The target is an HhH-GPD domain-containing protein, and the binder is a nanobody whose residues are numbered sequentially along the chain shown.

Target sequence: MLHWFSVDHNDFTKMAAKYGPKLRSALLALPGVGEETADSLLVYVFDQPAFIADKYARNLFSFLGYRRIDTYAKLKRRIKLPANFDDRDAQEFHGLIDEFGKQCKTREQFQKSFLASFSLKNSD

Starting binder sequence: DVQLQESGGGLVQAGGSLRLSCAASGSPIGGIAAGWWRQAPGKEREFVARILLGVSTNLADSVKGRFTISIDSAENTLALQMNRLKPEDTAVYYCFASLFGDYWGQGTQVTVSS

The predicted pose of the binder on its target:
């Protein structure tokens, strides 16, 4: 049995080395792999930092005052992970956004949260 | 425009403490990520500590248990409390914030004498 997602961890390391900066594009070329899935694979399977601009992230950044971020691609272009992030930092960032999104679903709830103090002054 | 200004560096004896501060203008400092890096003479700049979304902290293994990072949102400042300082902590310490891109302060010198 040969499958692109073989469980041999050396296969994942070899694939990352083979594609280098083109790994994301290679993942997107796979059937059934959209942008969120590709970025999730980068972070959780290929041990590479990536921003996962999922619905929870779009909601959080909208509450913080970011505008024109209503699609995955729009938010992905706006948010740049710090240059010093590694994969574990990216995983934690994704998890924090998800935990916040589970607990804070409305603007009213956001305004009562500690995160409201970090809102953008100029909505940009 | 975002600007970051460090303060609190200086000379301290081994075992002593210092508190670094970073004041931000132009944007809230804790919006995405904020933290500290340092660069010792002849070495690459290295990670020290960061806060994600104003709540989750991560510190380099070499400073865990000795350094504490925090944000004062009322003053819009990022702080690094450095305890039990060692000569190997001697470096220029840089504040950073990540918003629409990476922003860095000018650095503040910390010198730990034996």
């Amino acid at each position: 049995m040969l499958h692109w997602f073989s469980v041999d961890h050396n296969d994942f390391t070899k694939m990352a080395a083979k594609y280098g900066p083109k790994l994301r594009s290679a993942l997107l070329a796979l059937p059934g792999v959209g942008e969120e899935t590709a970025d999730s694979l980068l972070v959780y399977v290929f041990d590479q930092p990536a921003f996962i601009a999922d619905k929870y992230a779009r909601n959080l950044f909208s509450f913080l005052g970011y505008r024109r971020i209503d699609t995955y691609a729009k938010l992905k272009r706006r948010i740049k992970l710090p240059a010093n992030f590694d994969d574990r930092d990216a995983q934690e960032f994704h998890g924090l956004i998800d935990e916040f999104g589970k607990q804070c679903k409305t603007r009213e709830q956001f305004q009562k949260s500690f995160l409201a103090s970090f809102s953008l002054k100029n909505s940009d | 425009d975002v600007q970051l200004q460090e303060s609190g560096g200086g000379l301290v004896q081994a075992g002593g403490s210092l508190r670094l501060s970073c004041a931000a203008s132009g944007s809230p400092i804790g919006g995405i990520a904020a933290g500290w890096w340092r660069q010792a003479p002849g070495k690459e700049r290295e990670f020290v500590a960061r806060i994600l979304l104003g709540v989750s902290t991560n510190l380099a293994d070499s400073v865990k248990g000795r350094f504490t990072i925090s944000i004062d949102s009322a003053e819009n400042t990022l702080a690094l409390q450095m305890n039990r300082l060692k000569p190997e902590d001697t470096a220029v310490y840089y504040c950073f914030a990540s918003l629409f891109g990476d922003y860095w302060g000018q650095g503040t010198q910390v010198t730990v004498s034996s």

Every structure and every effect on binding described here was computed by a structure prediction model; these are reasonable guesses, and none was measured.

## Trial 1: R50S

It is R50S whose consequences for binding are reported here: predicted binding worsened greatly against the incumbent, which at this point was the starting design. Arg50 sits in CDR2. In the incumbent it formed a salt bridge with the target's Asp89, hydrogen-bonded to the target's Asn84 and lay against the target's Phe85. For the serine variant the model settled on no reliable placement, so there were no new contacts to read. A likely reason is the loss of the positive charge that had faced Asp89, since serine is short and neutral. The incumbent kept Arg50.

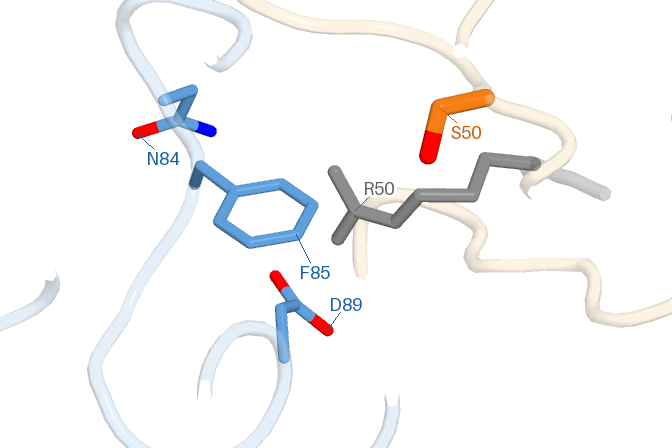
Close-up of R50S, with the old arginine in gray, the new serine in orange and the target's Asn84, Phe85 and Asp89 in blue. Throughout, dashed lines are the polar contacts of just the one model drawn; some don't hold up in repeat predictions, and the text doesn't count them.

## Trial 2: L52E, S56N, F96H

The variant with L52E, S56N and F96H was predicted to bind the target far worse than the incumbent. Leu52 and Ser56 belong to CDR2, Phe96 to CDR3. Before the change, Leu52 touched the target's Phe85, Glu92 and Leu96; Ser56 hydrogen-bonded to Glu92 and touched Leu96; Phe96 lay against the target's Pro82 and Asn84. No trustworthy pose emerged for the variant. L52E placed a negative charge where leucine had met the target's own Glu92, and repulsion there may have contributed. With three mutations made together, the blame cannot be divided. The incumbent stayed unchanged.

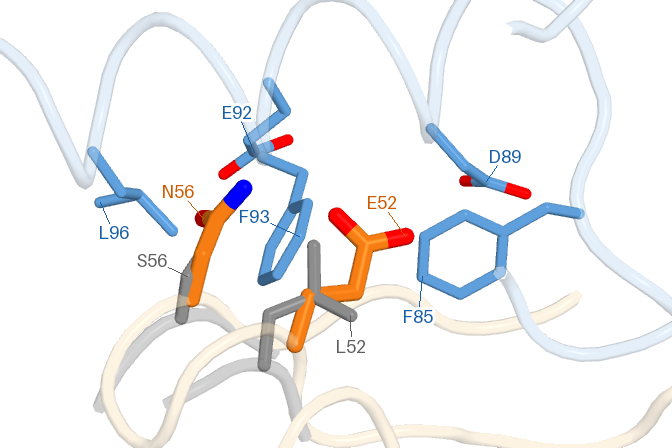
Close-up of L52E and S56N, with the variant laid onto the earlier design's pose, near the target's Phe85, Asp89, Glu92, Phe93 and Leu96.

## Trial 3: S56F

One would expect the S56F variant, compared with the incumbent, to bind the target much more weakly, according to the model. Ser56 had combined a hydrogen bond to the target's Glu92 with contact to its Leu96. The model gave no dependable arrangement for Phe56, so its contacts are unknown. Phenylalanine is large and has no polar group to replace serine's hydrogen bond beside the charged Glu92, which may be part of the cause. Ser56 was retained.

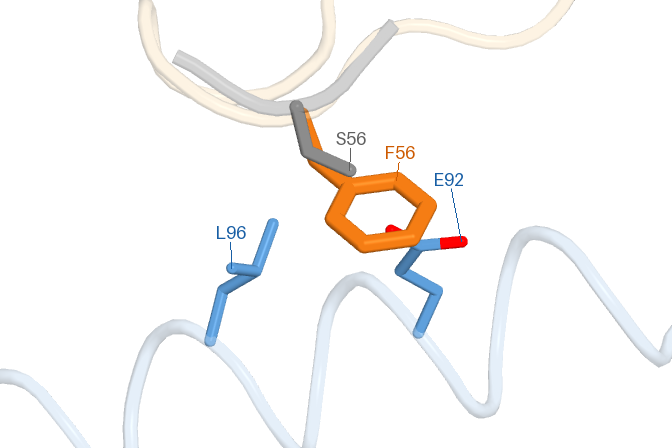
Close-up of S56F, with the variant laid onto the earlier design's pose, near the target's Glu92 and Leu96.

## Trial 4: N58K

Change: N58K. Predicted effect on the binder's hold on the target: tighter. Asn58, in CDR2, had made only marginal contact with the target's Asp89. Lys58 formed a salt bridge with it. Elsewhere, the binder's Val55 came into contact with the target's Leu96, while Phe100 lost its contact with the target's Arg78. The simplest inference is that a positive side chain suited the negative Asp89 better than a neutral one did. N58K was carried forward, making this variant the new incumbent.

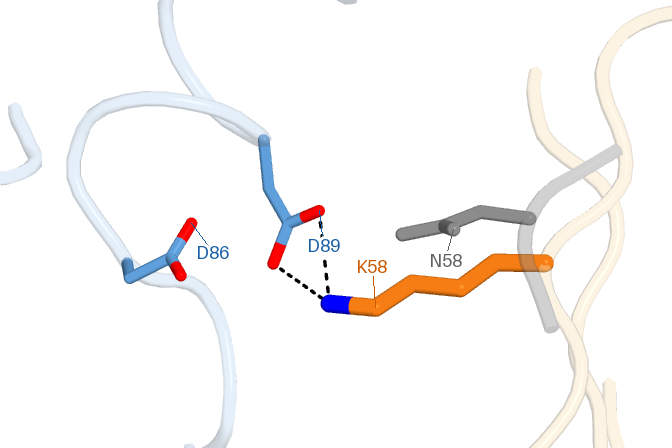
Close-up of N58K, with the target's Asp86 and Asp89.

## Trial 5: P28S, S56K, K58H

If we introduce P28S, S56K and K58H into the incumbent, what we see in the prediction is much looser binding. Pro28, in CDR1, had rested against the target's Phe118 and Ser119; Ser28 kept only faint contact with Ser117 and Phe118. Lys56 gained a salt bridge with the target's Glu92. His58 hydrogen-bonded to Glu92, but the salt bridge from Lys58 to Asp89 was gone, as was one from the binder's Arg50 to Glu92. Losing those two charge pairs may have outweighed the one gained, though the trial cannot separate the three mutations. None was kept.

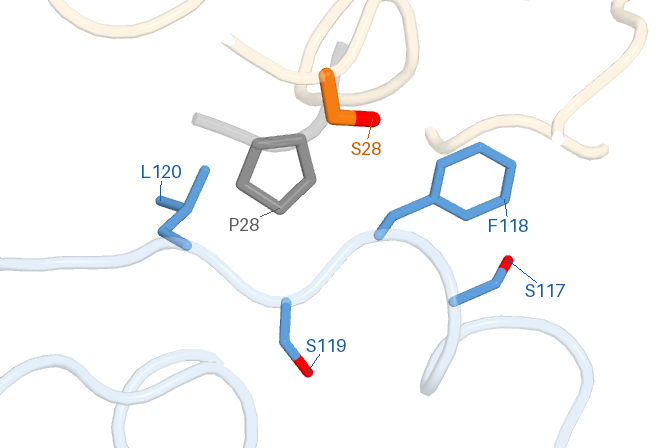
Close-up of P28S, with the target's Ser117, Phe118, Ser119 and Leu120.

## Trial 6: S56Y

Following S56Y, this binder was predicted to bind the target more weakly than the incumbent. Tyr56 touched the target's Glu92 and Leu96 but lost serine's hydrogen bond to Glu92. Its neighbors changed too: Leu52 lost contact with Glu92 and Leu96, and Arg50 gave up its salt bridge with Glu92, although its side chain gained a hydrogen bond to the backbone of the target's Ala83. Ala33 and Trp37 also picked up contacts, with Pro82 and Ala83 respectively. The much larger side chain may have disturbed the surrounding CDR2 contacts. Serine stayed at 56.

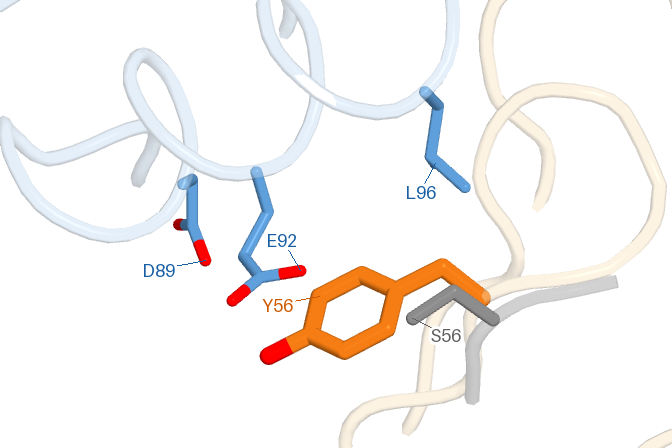
Close-up of S56Y, with the target's Asp89, Glu92 and Leu96.

## Trial 7: L53V

It is L53V whose consequences for binding are reported here: predicted binding worsened greatly. Leu53, in CDR2, had touched the target's Phe93 and Leu96. Val53 touched both and also Leu115, so the contacts at this position do not explain the fall. Two interactions disappeared elsewhere: Val55 with the target's Leu96, and a hydrogen bond between the binder's Ser73 and the target's Ser117. Those losses may have contributed, but they look small beside the size of the predicted drop. Leu53 remained in the incumbent.

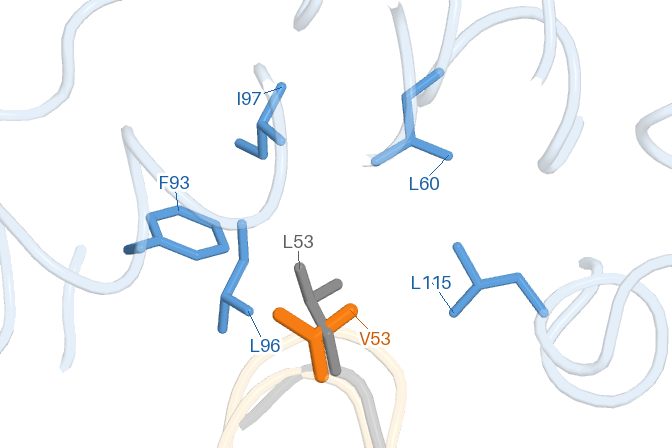
Close-up of L53V, with the target's Leu60, Phe93, Leu96, Ile97 and Leu115.

## Trial 8: G30L, L53W, S56K

The variant with G30L, L53W and S56K was predicted to bind the target far worse than the incumbent. Gly30, in CDR1, had scarcely met the target's Phe118, whereas Leu30 made firm contact with it. Trp53 reached the target's Leu60, Leu64, Phe93 and Leu115 but lost Leu96. Lys56 formed a salt bridge with Glu92, and Lys58 gained one with Asp86. Against this, Pro28 lost Phe118 and Val55 lost Leu96. The bulk of tryptophan may have been hard to accommodate, but the three mutations cannot be told apart. The incumbent was left as it was.

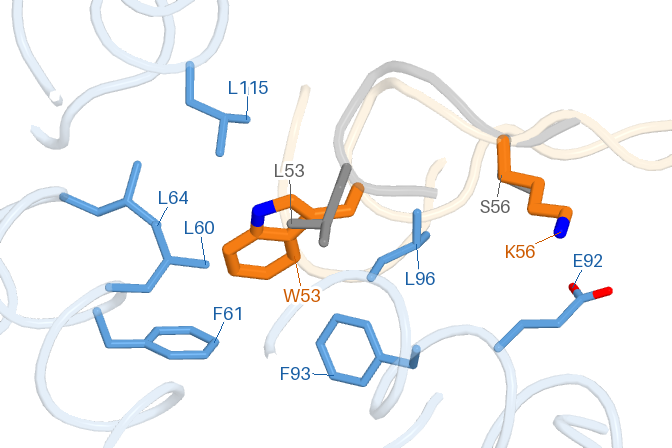
Close-up of L53W and S56K, with the target's Leu60, Phe61, Leu64, Glu92, Phe93, Leu96 and Leu115.

## Trial 9: S98M

One would expect the S98M variant, compared with the incumbent, to bind the target more weakly, in the model's estimate. Ser98, in CDR3, had touched the target's Pro82. Met98 instead reached Ile79, Lys80, Leu81 and Phe93, while the binder's Val55 lost Leu96. The longer list of contacts at 98 does not account for the result. Methionine is much larger than serine, and making room for it may have carried a cost. Ser98 was kept.

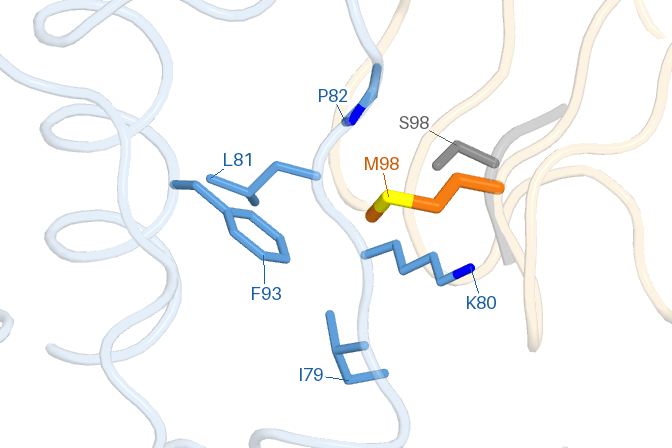
Close-up of S98M, with the target's Ile79, Lys80, Leu81, Pro82 and Phe93.

## Trial 10: G30H

Change: G30H. Predicted effect on the binder's hold on the target: looser. Gly30 had lain at the edge of contact with the target's Phe118, and His30 made a fuller contact with the same residue. At the same time, the hydrogen bond between the binder's Ser73 and the target's Ser117 was lost. That loss may have outweighed the added aromatic contact, though the evidence is thin. Gly30 stayed in place.

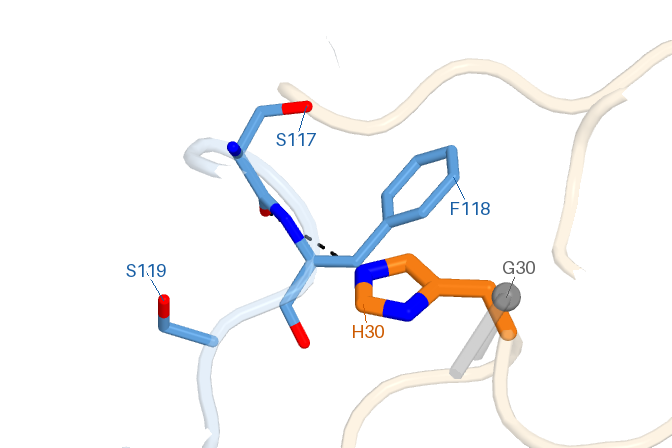
Close-up of G30H, with the target's Ser117, Phe118 and Ser119.

## Trial 11: R50T

If we introduce R50T, what we see in the prediction is looser binding than the incumbent's. Arg50 had formed salt bridges with the target's Asp89 and Glu92. Thr50 formed neither and only grazed Asn84. Small gains appeared elsewhere, Ser56 touching Glu92 and Phe100 touching Arg78, while Leu52 lost Leu96. As with serine at this position, the likely cause is the missing positive charge opposite acidic target residues. Arg50 was retained.

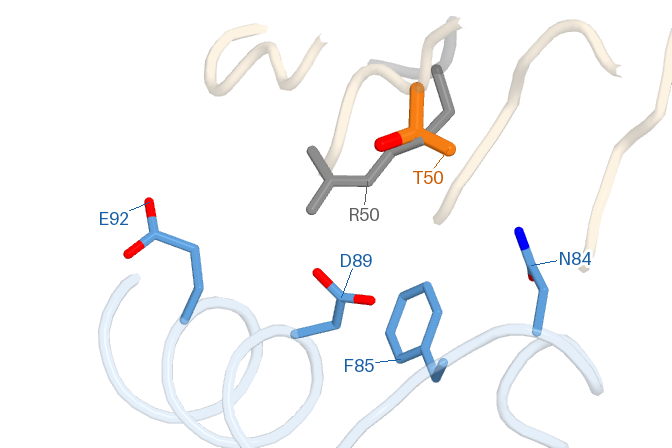
Close-up of R50T, with the target's Asn84, Phe85, Asp89 and Glu92.

## Trial 12: G30F, R50K, L52F

Following G30F, R50K and L52F, this binder was predicted to bind the target far more weakly than the incumbent. Phe30 met the target's Phe118 no better than glycine had. Lys50 kept the salt bridge with Asp89, and its side chain hydrogen-bonded to the backbone of Asn84, but the bridge to Glu92 was gone. Phe52 touched the same target residues as leucine: Phe85, Glu92, Phe93 and Leu96. Val55 lost Leu96. The missing Glu92 bridge may have mattered, but it hardly explains so large a drop, and the mutations were not tested separately. None was adopted.

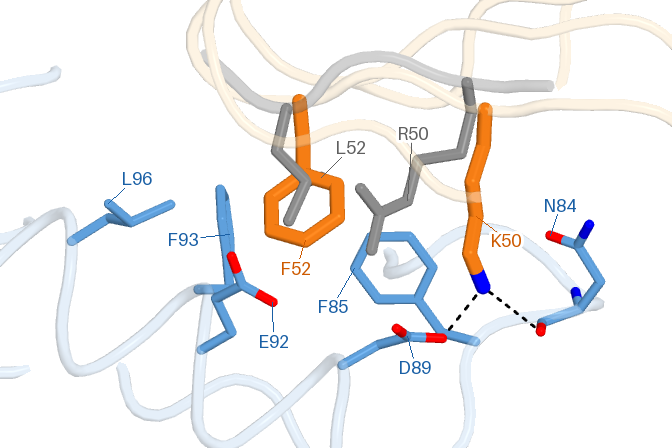
Close-up of L52F and R50K, with the target's Asn84, Phe85, Asp89, Glu92, Phe93 and Leu96.

## Trial 13: P28K, L52M, K58R

It is P28K, L52M and K58R whose consequences for binding are reported here: predicted binding worsened. Lys28 kept contact with the target's Phe118 but lost Ser119. Met52 held all of leucine's contacts and added Asp89. Arg58 formed salt bridges with both Asp86 and Asp89, yet it also came close to the target's Arg88. Repulsion between those like charges may have offset some of the gain. Val55 also lost Leu96, and Ser73 its hydrogen bond to Ser117. The separate effects remain unknown, and the incumbent stood.

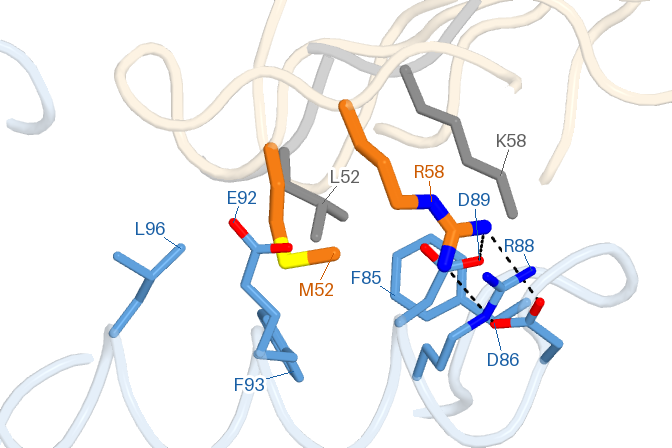
Close-up of L52M and K58R, with the target's Phe85, Asp86, Arg88, Asp89, Glu92, Phe93 and Leu96.

## Trial 14: L99I

The L99I variant was predicted to bind the target about as well as the incumbent. Residue 99, in CDR3, made only slight contact with the target's Tyr66, whether it was leucine or isoleucine. The two side chains are equal in size and both apolar, so a small effect at the margin of the interface is unsurprising. The mutation was not carried forward, and Leu99 remained.

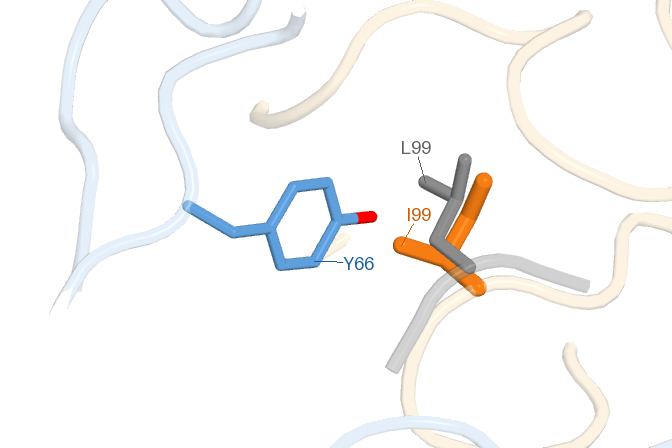
Close-up of L99I, with the target's Tyr66.

## Trial 15: L52I

One would expect the L52I variant, compared with the incumbent, to bind the target more tightly, according to the model. Ile52 kept leucine's contacts with the target's Phe85, Glu92, Phe93 and Leu96 and added Asp89. Ser56 now touched Glu92, Phe96 touched Asn84 and Asp102 touched Pro82, although Arg50 lost its salt bridge with Glu92. The mutation preserved both size and apolar character, and the extra contacts may together have outweighed the lost bridge. L52I was carried forward alongside N58K, giving a new incumbent.

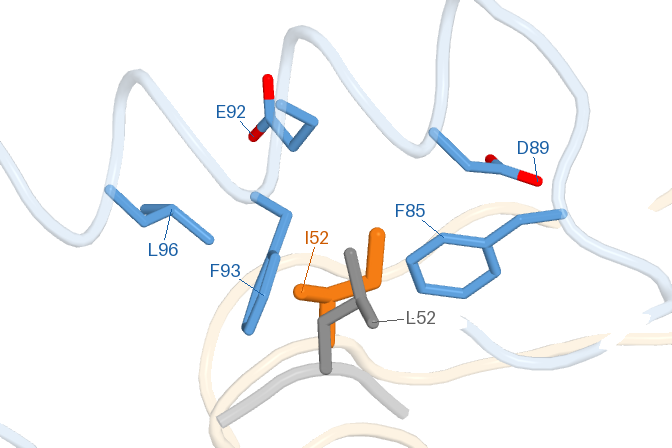
Close-up of L52I, with the target's Phe85, Asp89, Glu92, Phe93 and Leu96.

## Trial 16: S56V

Change: S56V. Predicted effect on the binder's hold on the target: much looser. Ser56 had hydrogen-bonded to the target's Glu92. Val56 touched Glu92 and Leu96 but could not replace that bond. Ala33, Phe47 and Phe100 gained contacts with Pro82, Asn84 and Arg78, while Ile32 lost Phe93, Ala33 lost Phe85 and Ile52 lost Asp89. Setting a purely apolar side chain against a charged glutamate is a plausible part of the problem. Ser56 was kept.

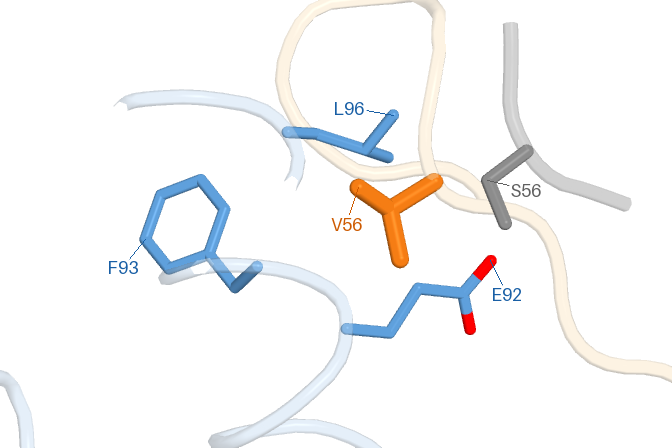
Close-up of S56V, with the target's Glu92, Phe93 and Leu96.

## Trial 17: S98P

If we introduce S98P, what we see in the prediction is much looser binding. Pro98 still touched the target's Pro82, just as serine had, so the local contact does not explain the result. Pro28 gained Ser119 and Phe100 gained Arg78, but Ile52 lost Asp89, Phe96 lost Asn84 and Phe100 lost Leu120. Proline is rigid, and it may have hindered the shape CDR3 needs. Ser98 remained in the incumbent.

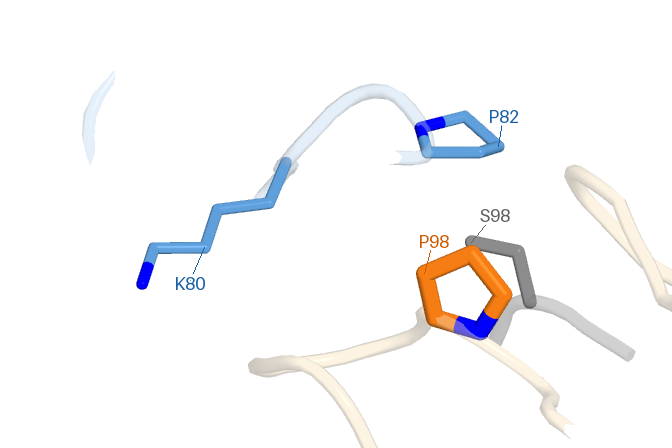
Close-up of S98P, with the target's Lys80 and Pro82.

## Trial 18: L53I

Following L53I, this binder was predicted to bind the target far more weakly than the incumbent. Ile53 kept leucine's contacts with the target's Phe93, Leu96 and Leu115 and added Ile97. The only recorded loss was Phe96's contact with Pro82. The contacts therefore do not explain the drop. Because isoleucine matches leucine in size and polarity, side-chain shape may matter here, but that is a tentative reading. Leu53 was retained.

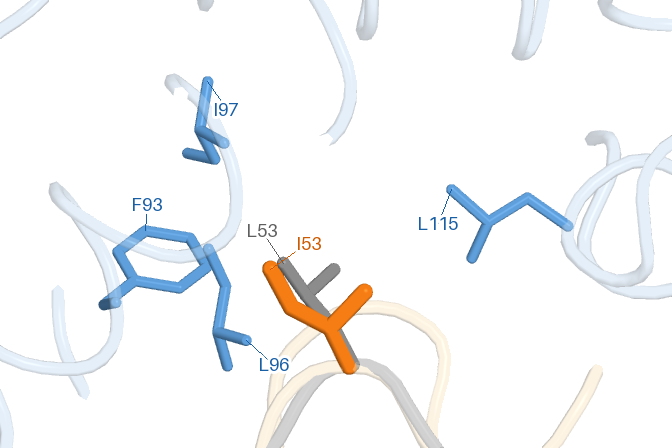
Close-up of L53I, with the target's Phe93, Leu96, Ile97 and Leu115.

## Trial 19: I32T, I52L, S56Y

It is I32T, I52L and S56Y whose consequences for binding are reported here: predicted binding improved over the incumbent. Ile32, in CDR1, had touched the target's Phe61, Pro82 and Phe93, while Thr32 made no lasting contact. Leu52, restored to the starting residue, touched only Phe85 and Phe93. Tyr56 hydrogen-bonded to Asp89 and lay against both Asp89 and Glu92. Ala33 exchanged Phe85 for Pro82, Trp37 gained Ala83 and Phe47 gained Asn84; Phe96 lost Asn84 and Phe100 lost Leu120.

Tyrosine's mix of aromatic and polar character may suit this acidic patch, but not unconditionally. The new sequence equals the S56Y variant of Trial 6 plus I32T, and that earlier variant was predicted to be worse than its incumbent. The change at 32 therefore appears to have made the difference, though the contacts do not show how. All three mutations were carried forward.

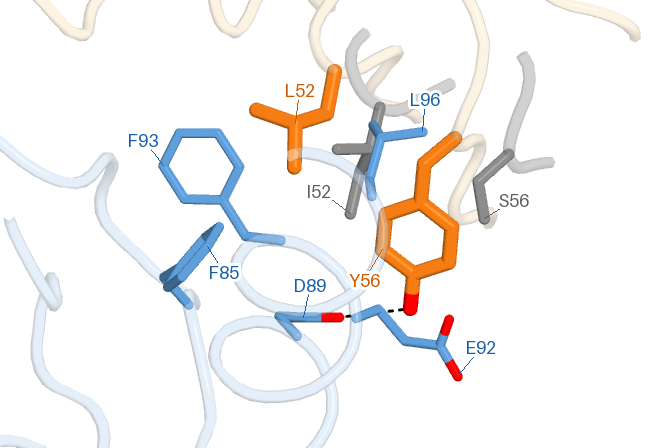
Close-up of I52L and S56Y, with the target's Phe85, Asp89, Glu92, Phe93 and Leu96.

## The overall best

The design from Trial 19 was the overall best, predicted to bind far better than the starting design. It differs from the start by I32T, S56Y and N58K, and the model was confident of its interface.

Final binder sequence: DVQLQESGGGLVQAGGSLRLSCAASGSPIGGTAAGWWRQAPGKEREFVARILLGVYTKLADSVKGRFTISIDSAENTLALQMNRLKPEDTAVYYCFASLFGDYWGQGTQVTVSS

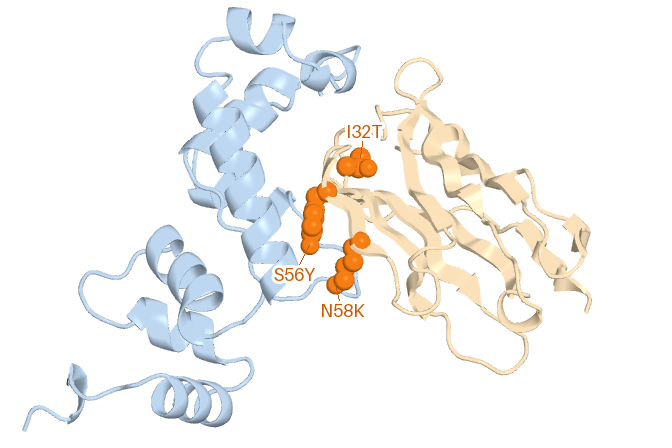
The whole final complex, with the target in pale blue, the binder in pale orange, and the side chains at positions 32, 56 and 58 that differ from the start as orange spheres.

## What this target wants from a binder

The predictions favor positive charge facing the target's acidic Asp86, Asp89 and Glu92. At binder position 50, arginine is the choice to keep: serine and threonine each weakened predicted binding on their own, and lysine appeared only in a poor combination. At 58, lysine clearly beat asparagine; histidine and arginine fared worse only alongside other mutations, so their own effects are open.

Position 56 needs a side chain that can hydrogen-bond beside those acids. Serine served well, and tyrosine did better once residue 32 was threonine. Phenylalanine and valine, which cannot make such a bond, were each predicted to be much worse. Lysine and asparagine failed only in combinations.

The apolar patch around the target's Phe85, Phe93 and Leu96 favors leucine at 53, where valine and isoleucine each caused a large predicted loss. Position 52 accepts leucine or isoleucine, and a negative charge there looks unwise, though it was never tested alone.

Near the target's Pro82, the predictions favor small, flexible serine at 98 over methionine or proline. Glycine at 30 is preferable to histidine, and swapping leucine for isoleucine at 99 matters little. Pro28, Phe96 and Phe100 all contact the target in the final model, but none was varied alone, so their importance is inferred from contacts only.

The broader caution is that added contacts did not reliably bring better predicted binding, and a mutation's value could depend on its neighbors, as tyrosine at 56 showed.